# Designing a minibinder for the molybdopterin synthase sulfur carrier subunit

The target is the sulfur carrier subunit of molybdopterin synthase, a small protein that supplies sulfur for making the molybdenum cofactor.

Target sequence: MTTIRVVLPAPLRTMVGLEREVDVTVQGEVTQRAVLDVLEREYPALLGTIRGRADGRRRAFIRFFACEEDLSHEDPDAPLPEAVVAGREPYIVLGAMAGG

The site is a patch of strands and neighbouring loops, and the binder is a helical protein of 89 residues.

Starting binder: DDELVKQLASFLLNLAEVSPYIDPVKQAGRVFMSEEFKPLLSDEVLKSLTKWAKNIKDKDKREIVLQMLKFIVKLGGFPNVDVDAIAAQ

A model of the two together, with the target as the first chain:
Amino acid sequence: MTTIRVVLPAPLRTMVGLEREVDVTVQGEVTQRAVLDVLEREYPALLGTIRGRADGRRRAFIRFFACEEDLSHEDPDAPLPEAVVAGREPYIVLGAMAGG
Amino acid sequence: DDELVKQLASFLLNLAEVSPYIDPVKQAGRVFMSEEFKPLLSDEVLKSLTKWAKNIKDKDKREIVLQMLKFIVKLGGFPNVDVDAIAAQ
């Protein structure tokens, strides 16, 4: 089991009652998909805000960052950077929440 | 477009908020010059964002956002958008 520090945009933090970071525990391989799957399972109010409900694809104006790198166009099943897996750096979700 | 400006403004605020983890000005440049964001930029959009940014209540966030906009204007080649002049109005 691996605990990942996740940073959410302020509107999403407010929606789920979190302050700055949320801890997400992943079993097995630590990937962007695995982190987001756990996050959405633990916080169902987030469904559809980060990824589309029907296609599971990253929504417009959502970006994923870690370790000063934009991971938004990386393979969602590729392993996350070691620093993220070790808990030294967070996985960061950025985005605009206007419109829909 | 008001909706586009609101979405980009929200994104800029998010970038300013993660400054402890990343360099928000550097990453604003990378993101806004990407294929997804760059086509959304125009003189009108950037001027609207600047008019909005000068009125951000939090002084530290306002400065970071204005610096992001200046960098975007420089990288994107928008010579008719003077962020400092608009912010001074």

Target strands contribute Val7, Arg63, Phe65, Ile92 and Leu94, while loops contribute Pro9, Phe61, Glu68 and Gly95. All structures and binding effects here come from computation, not experiment. Every substitution is in the binder, and each variant is built on and compared with the incumbent, the best design so far.

## Variant 1

What follows from L40H, in a loop, and F71K, in helix 4?

Predicted binding is stronger, and this variant becomes the incumbent. His40 rests against target Phe61 as the leucine did, while position 71 has no lasting target contact before or after. Both substitutions make the binder more polar, but the contacts do not explain the gain.

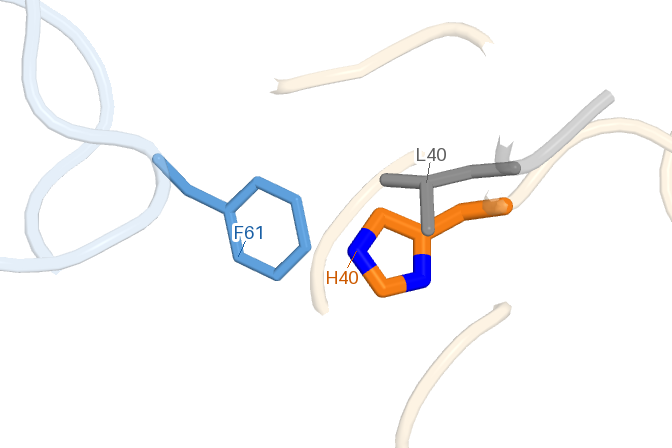
L40H beside target Phe61, with the old side chain gray, the new one orange and target residues blue. Each close-up shows one of several predicted models, with close polar atoms joined by dashes; the text follows the consensus of the predictions, so the two can differ.

## Variant 2

How does the binder fare with Y21E and I22F, where helix 1 ends in a loop?

The modelled interface deteriorates sharply. Binder Tyr21 lay against target Val7, Pro90 and Ile92 and hydrogen-bonded to target Glu21; the glutamate merely grazes target Glu68. Phe22 trades target Glu68 for Phe65, Ile92 and Leu94, and binder Asp23 and Gln27 lose hydrogen bonds to Glu68. An acid probably suits the tyrosine's largely nonpolar patch poorly, though the bulkier Phe22 may share the blame.

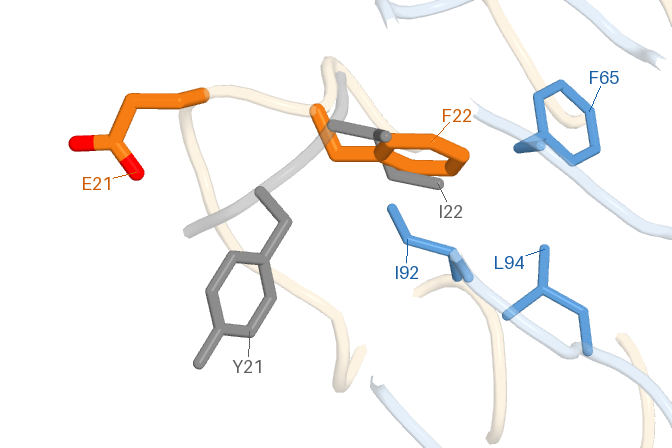
Y21E and I22F with target Phe65, Ile92 and Leu94, the old binder superposed on the new pose.

## Variant 3

What happens when I22Q is paired with Q27G in helix 2?

Predicted binding is much weaker. Binder Gln27 covered target Phe65 and hydrogen-bonded to both the backbone and side chain of target Glu68, and glycine keeps none of this. Gln22 makes a backbone hydrogen bond to Glu68 in place of the isoleucine's packing. Losing the Gln27 amide is a likely cause, and glycine may also loosen the helix.

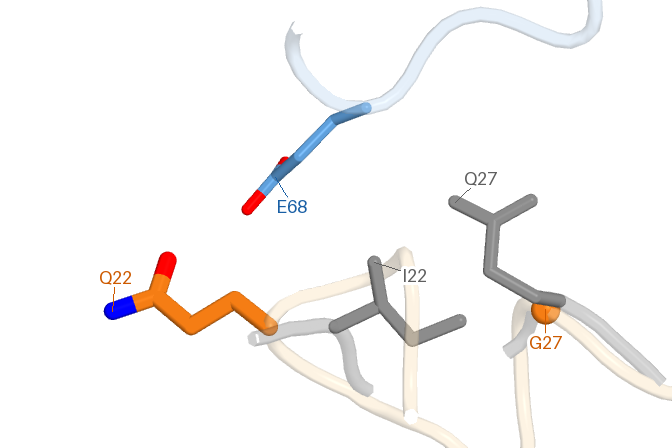
I22Q and Q27G near target Glu68, the old binder superposed on the new pose.

## Variant 4

What is the effect of K26N, in helix 2, with F37Y, in the following loop?

The variant underperforms in silico. Binder Phe37 sat against target Phe61 and Arg63. Tyrosine keeps Phe61 and hydrogen-bonds to its backbone, but leaves Arg63, and binder Glu36 loses its own bond to that backbone. Asn26 gives up the lysine's faint touch on target Glu68, and binder Gln27 loses a bond there too. The added hydroxyl may simply displace an existing partner.

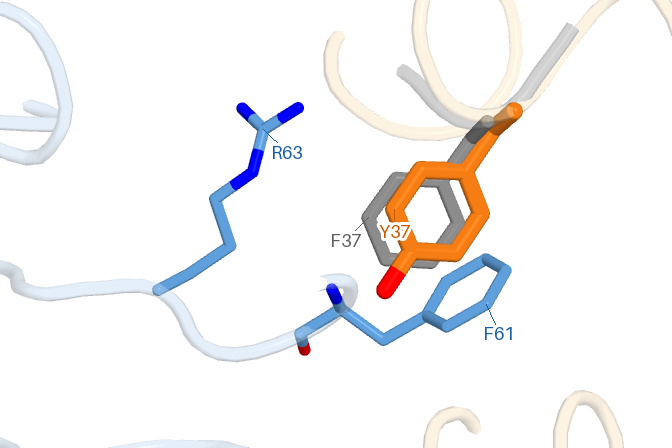
F37Y with target Phe61 and Arg63.

## Variant 5

How do the loop substitutions D23N and K38R perform with M68A in helix 4?

The modelled interaction gets stronger, giving a new incumbent. Binder position 23 keeps its backbone hydrogen bond to target Glu68, and binder positions 38 and 68 make no steady contact either way. Removing a negative charge beside a glutamate could ease repulsion, but D23N is not tested alone.

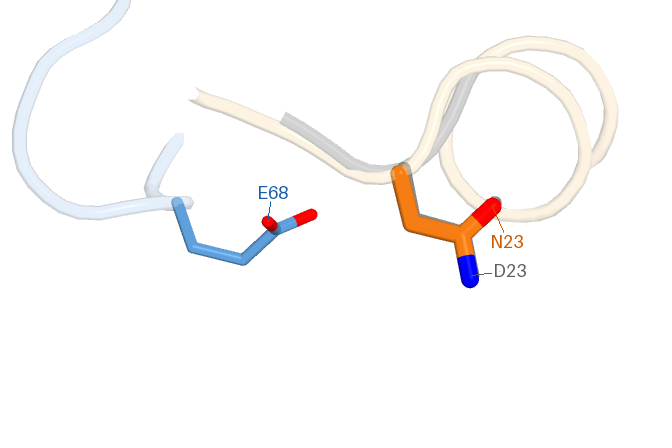
D23N beside target Glu68.

## Variant 6

What comes of L4I and L15M in helix 1, plus W52Y in helix 3?

The set is predicted to be harmless, but no better, so the incumbent stays. Ile4 still meets target Phe61, Met15 still meets target Leu94, and position 52 stays clear of the target. Each substitution preserves its side chain's general character, which may be all these positions need.

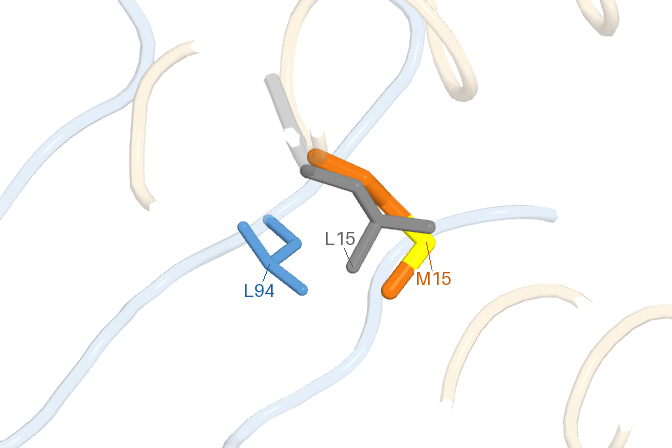
L15M against target Leu94.

## Variant 7

How does F11H, in helix 1, fare alongside F37Y?

The modelled interaction gets far weaker. Binder Phe11 lay across target Arg63, Leu94 and Gly95. Histidine keeps only Gly95 of these and adds a hydrogen bond to the backbone of target Phe61, while binder Ser34 loses its bond to Arg63. Tyr37 retains the phenylalanine's contacts this time, which suggests that the smaller, polar ring at position 11 is the main cost.

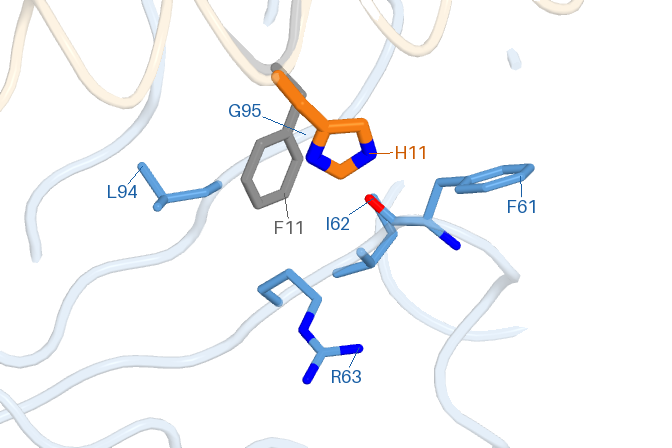
F11H among target Phe61, Arg63, Leu94 and Gly95.

## Variant 8

What do N14Y, in helix 1, and the loop substitution E36D do?

They are predicted to be very harmful. Tyr14 spreads over target Pro9, Pro11 and Gly95 but lacks the asparagine's hydrogen bond to the Gly95 backbone. The shorter Asp36 keeps a salt bridge to target Arg63, yet loses the one to Arg58 and the bond to the Phe61 backbone. Extra packing seems not to repay these polar losses.

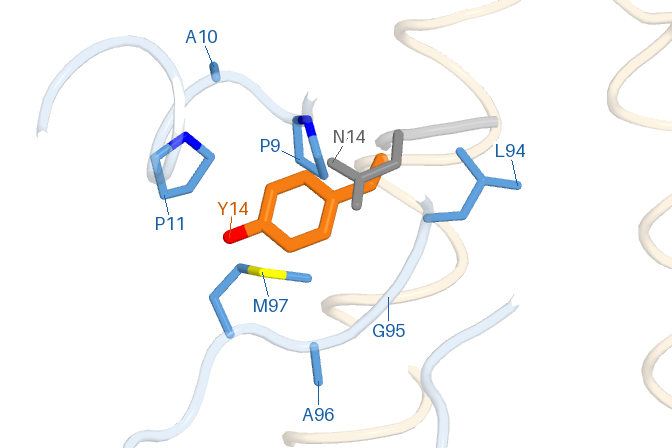
N14Y near target Pro9, Pro11 and Gly95.

## Variant 9

What results from F11K combined with the loop substitution N23Y?

Predicted binding is far weaker, and the model cannot place the binder reliably, so new contacts are unknown. Lysine would put a positive charge where binder Phe11 met target Leu94 and Arg63, plausibly a poor match for both. Tyr23 replaces a residue beside target Glu68 and may contribute.

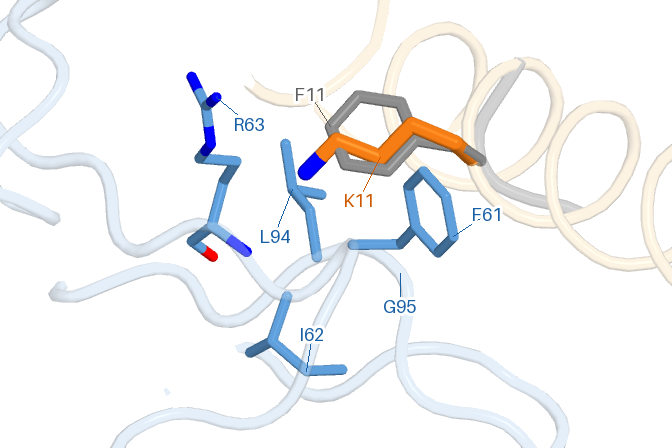
F11K near target Arg63, Leu94 and Gly95, the variant superposed on the earlier design's pose.

## Variant 10

How do F11R and E17K, both in helix 1, compare with the incumbent?

They underperform badly in silico, again leaving no trustworthy binding position. Binder Glu17 only brushed target Ala10 and Arg13, whereas Phe11 was closely packed. Every replacement of Phe11 accompanies a large loss, suggesting that this spot wants a nonpolar ring.

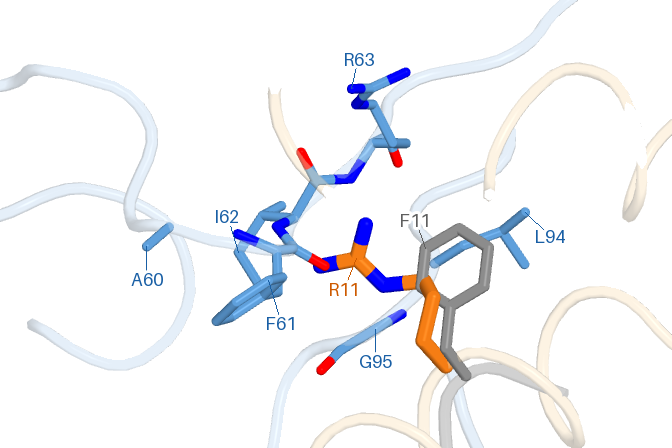
F11R near target Arg63, Leu94 and Gly95, the variant superposed on the earlier design's pose.

## Variant 11

What happens with V18F and Y21F, late in helix 1?

The modelled interface deteriorates. Binder Val18 touched only target Leu94; phenylalanine also reaches Val7, Leu8, Pro9 and Ile92. However, binder Asn14 loses its bond to target Gly95, and binder Leu15 leaves Leu94. Phe21 keeps the tyrosine's packing but cannot hydrogen-bond to target Glu21. Crowding at position 18, the missing hydroxyl, or both could be responsible.

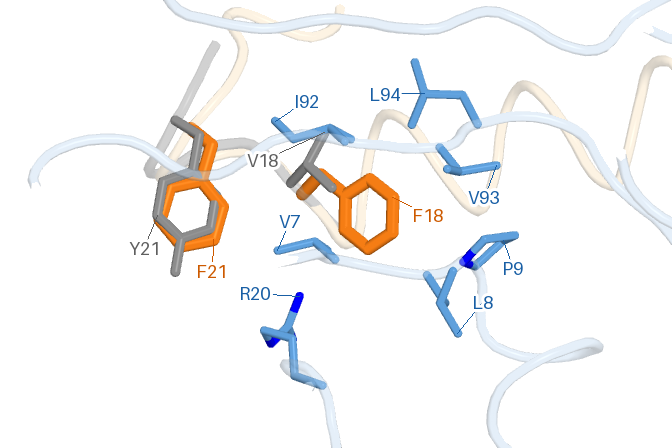
V18F and Y21F with target Val7, Pro9, Ile92 and Leu94.

## Variant 12

How does helix 1 respond to S10D with E17K?

Predicted binding is weaker. Binder Ser10 touched target Met97, while aspartate meets Ala96 and hydrogen-bonds to the backbone of Met97 and Ala98. Lys17 loses the glutamate's light contacts, and binder Leu15 slips off target Leu94. The new bonds may not repay stripping water from a charge, or Lys17 may be repelled by target Arg13.

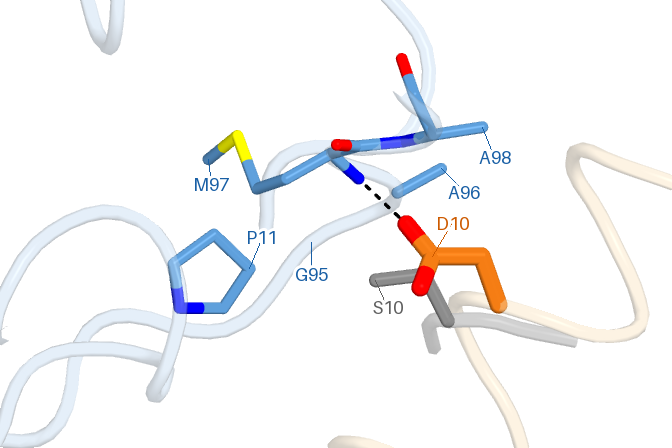
S10D beside target Ala96, Met97 and Ala98.

## Variant 13

What does L15M do together with K47R, in helix 3, and the loop substitution N80D?

Predicted binding is essentially unchanged, and the incumbent stands. Methionine again takes over the leucine's contact with target Leu94, while positions 47 and 80 remain off the interface. Either nonpolar side chain seems adequate at position 15.

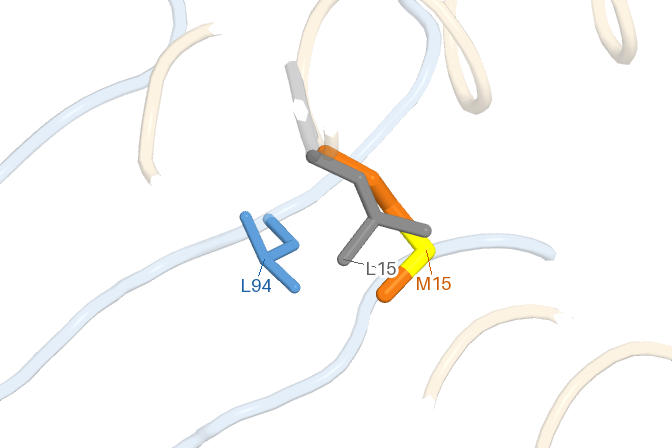
L15M next to target Leu94.

## Variant 14

What is the effect of V18A and I22V, around the end of helix 1?

The variant performs about the same in silico and is not kept. Ala18 only skims target Ile92 and Leu94, where valine packed on Leu94. Val22 keeps target Phe65 but drops Glu68, and binder Tyr21 gains a hydrogen bond to target Arg5. Both positions appear to tolerate smaller nonpolar groups.

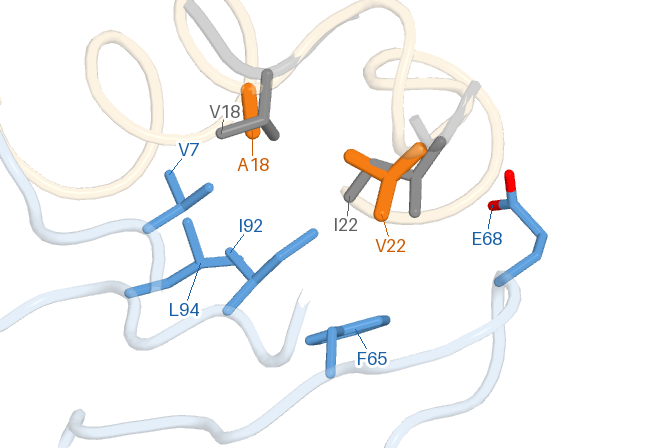
V18A and I22V with target Phe65, Glu68, Ile92 and Leu94.

## Variant 15

How do K6Y and L8Y in helix 1 fare with N23Y?

The modelled interaction gets weaker. Tyr6 grazes target Met97 and Tyr8 meets target Phe61, like their predecessors. Tyr23 keeps the backbone bond to target Glu68 and adds packing there. Binder Leu4 and Ser10 lose their contacts, perhaps because the larger rings nudge helix 1, but no single cause stands out.

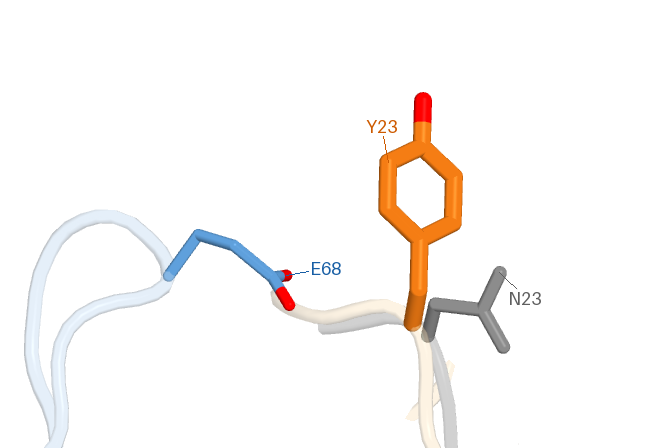
N23Y beside target Glu68.

## Variant 16

What follows from S10F in helix 1 and Q27M in helix 2?

The pair is predicted to be highly harmful. Phe10 extends beyond target Met97 to Pro11, Gly95 and Ala96. Met27 packs against target Phe65 and Glu68 as glutamine did, but forms no hydrogen bonds. Together with variant 3, this points to the amide at position 27, although bulk at position 10 could also hurt.

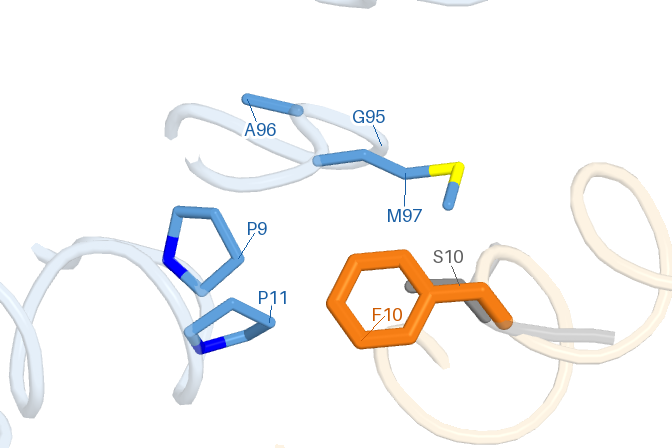
S10F among target Pro11, Gly95, Ala96 and Met97.

## Variant 17

What comes of L8V and N14Q, both in helix 1?

The modelled interface holds about level, so the incumbent remains. Val8 no longer reaches target Phe61. Gln14 preserves the asparagine's contact with target Pro9 and its bond to the Gly95 backbone, and adds a bond to the Ala96 backbone. Either amide seems to serve, though gains there could mask a cost from Val8.

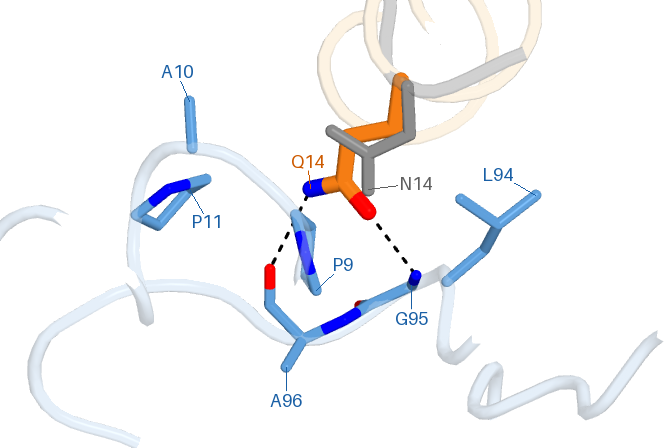
N14Q with target Pro9, Gly95 and Ala96.

## Variant 18

How does P20K, near the end of helix 1, perform with K47R?

It outperforms the incumbent in silico and replaces it. Binder Pro20 faintly touched target Arg20, and neither Lys20 nor Arg47 makes a steady contact. Binder Asn14 gains target Leu94, while binder Leu4 leaves target Phe61. Removing proline may let the helix settle, and K47R was part of a neutral variant earlier, but the contacts offer no clear explanation.

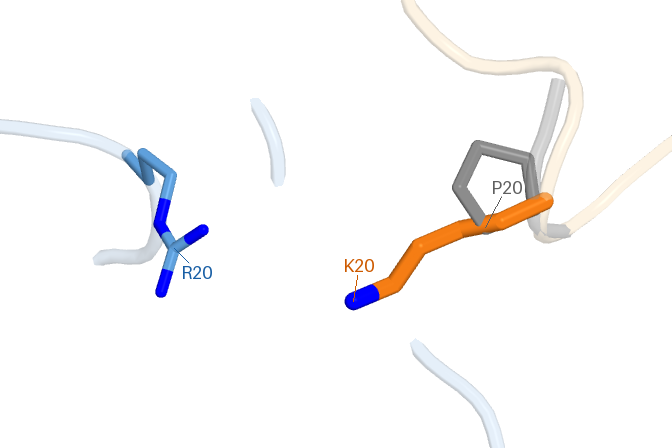
P20K near target Arg20.

## Variant 19

What do the loop substitutions S34E and H40R do?

The modelled interface deteriorates. Binder Ser34 hydrogen-bonded to target Arg63. Glutamate forms a salt bridge there and a hydrogen bond to target His73, but also approaches the negatively charged target Asp70. Arg40 stays against target Phe61. Repulsion from Asp70 may outweigh the new bonds, although H40R could contribute.

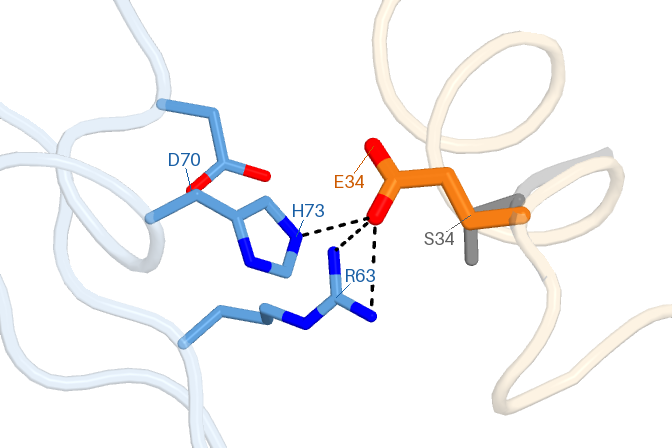
S34E with target Arg63, Asp70 and His73.

## What this target wants from a binder

The best design is variant 18, which carries P20K, D23N, K38R, L40H, K47R, M68A and F71K. Its predicted binding is far stronger than that of the starting binder, and its interface is modelled with confidence.

Final binder: DDELVKQLASFLLNLAEVSKYINPVKQAGRVFMSEEFRPHLSDEVLRSLTKWAKNIKDKDKREIVLQALKKIVKLGGFPNVDVDAIAAQ

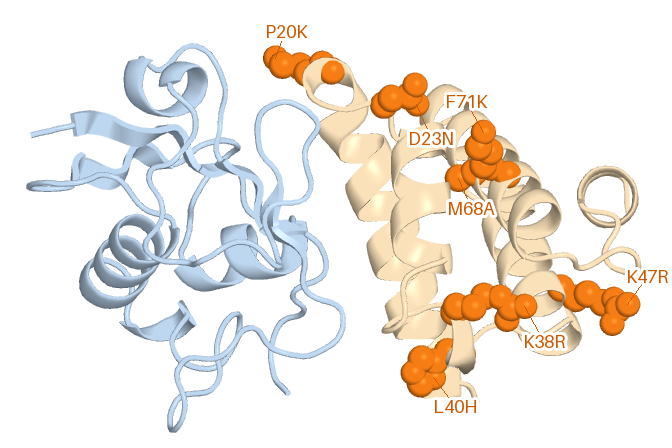
The final complex, with the target pale blue, the binder pale orange and side chains that differ from the start as orange spheres.

Substitutions always come in groups here, so individual roles are inferred. The gains come from changes at the rim or away from the target, with the central residues intact.

The predictions favor aromatic side chains at the main packing positions: binder Phe11 against target Arg63, Leu94 and Gly95, Phe37 against target Phe61 and Arg63, and Tyr21 over target Pro90 and Ile92, its hydroxyl reaching target Glu21. Small or medium nonpolar residues suit binder positions 18 and 22, and leucine or methionine suits position 15.

Around these, they favor well-placed polar groups: an amide at binder position 14 for the target Gly95 backbone, Gln27 and a neutral Asn23 at target Glu68, Ser34 at target Arg63, and Glu36, long enough to reach both target Arg58 and Arg63.

They disfavor polar or charged residues at binder position 11, acids at positions 21 and 34, and loss of the position 27 amide. Added bulk also calls for caution, since every variant with a new aromatic ring at position 10, 14, 18, 22 or 23 has weaker predicted binding.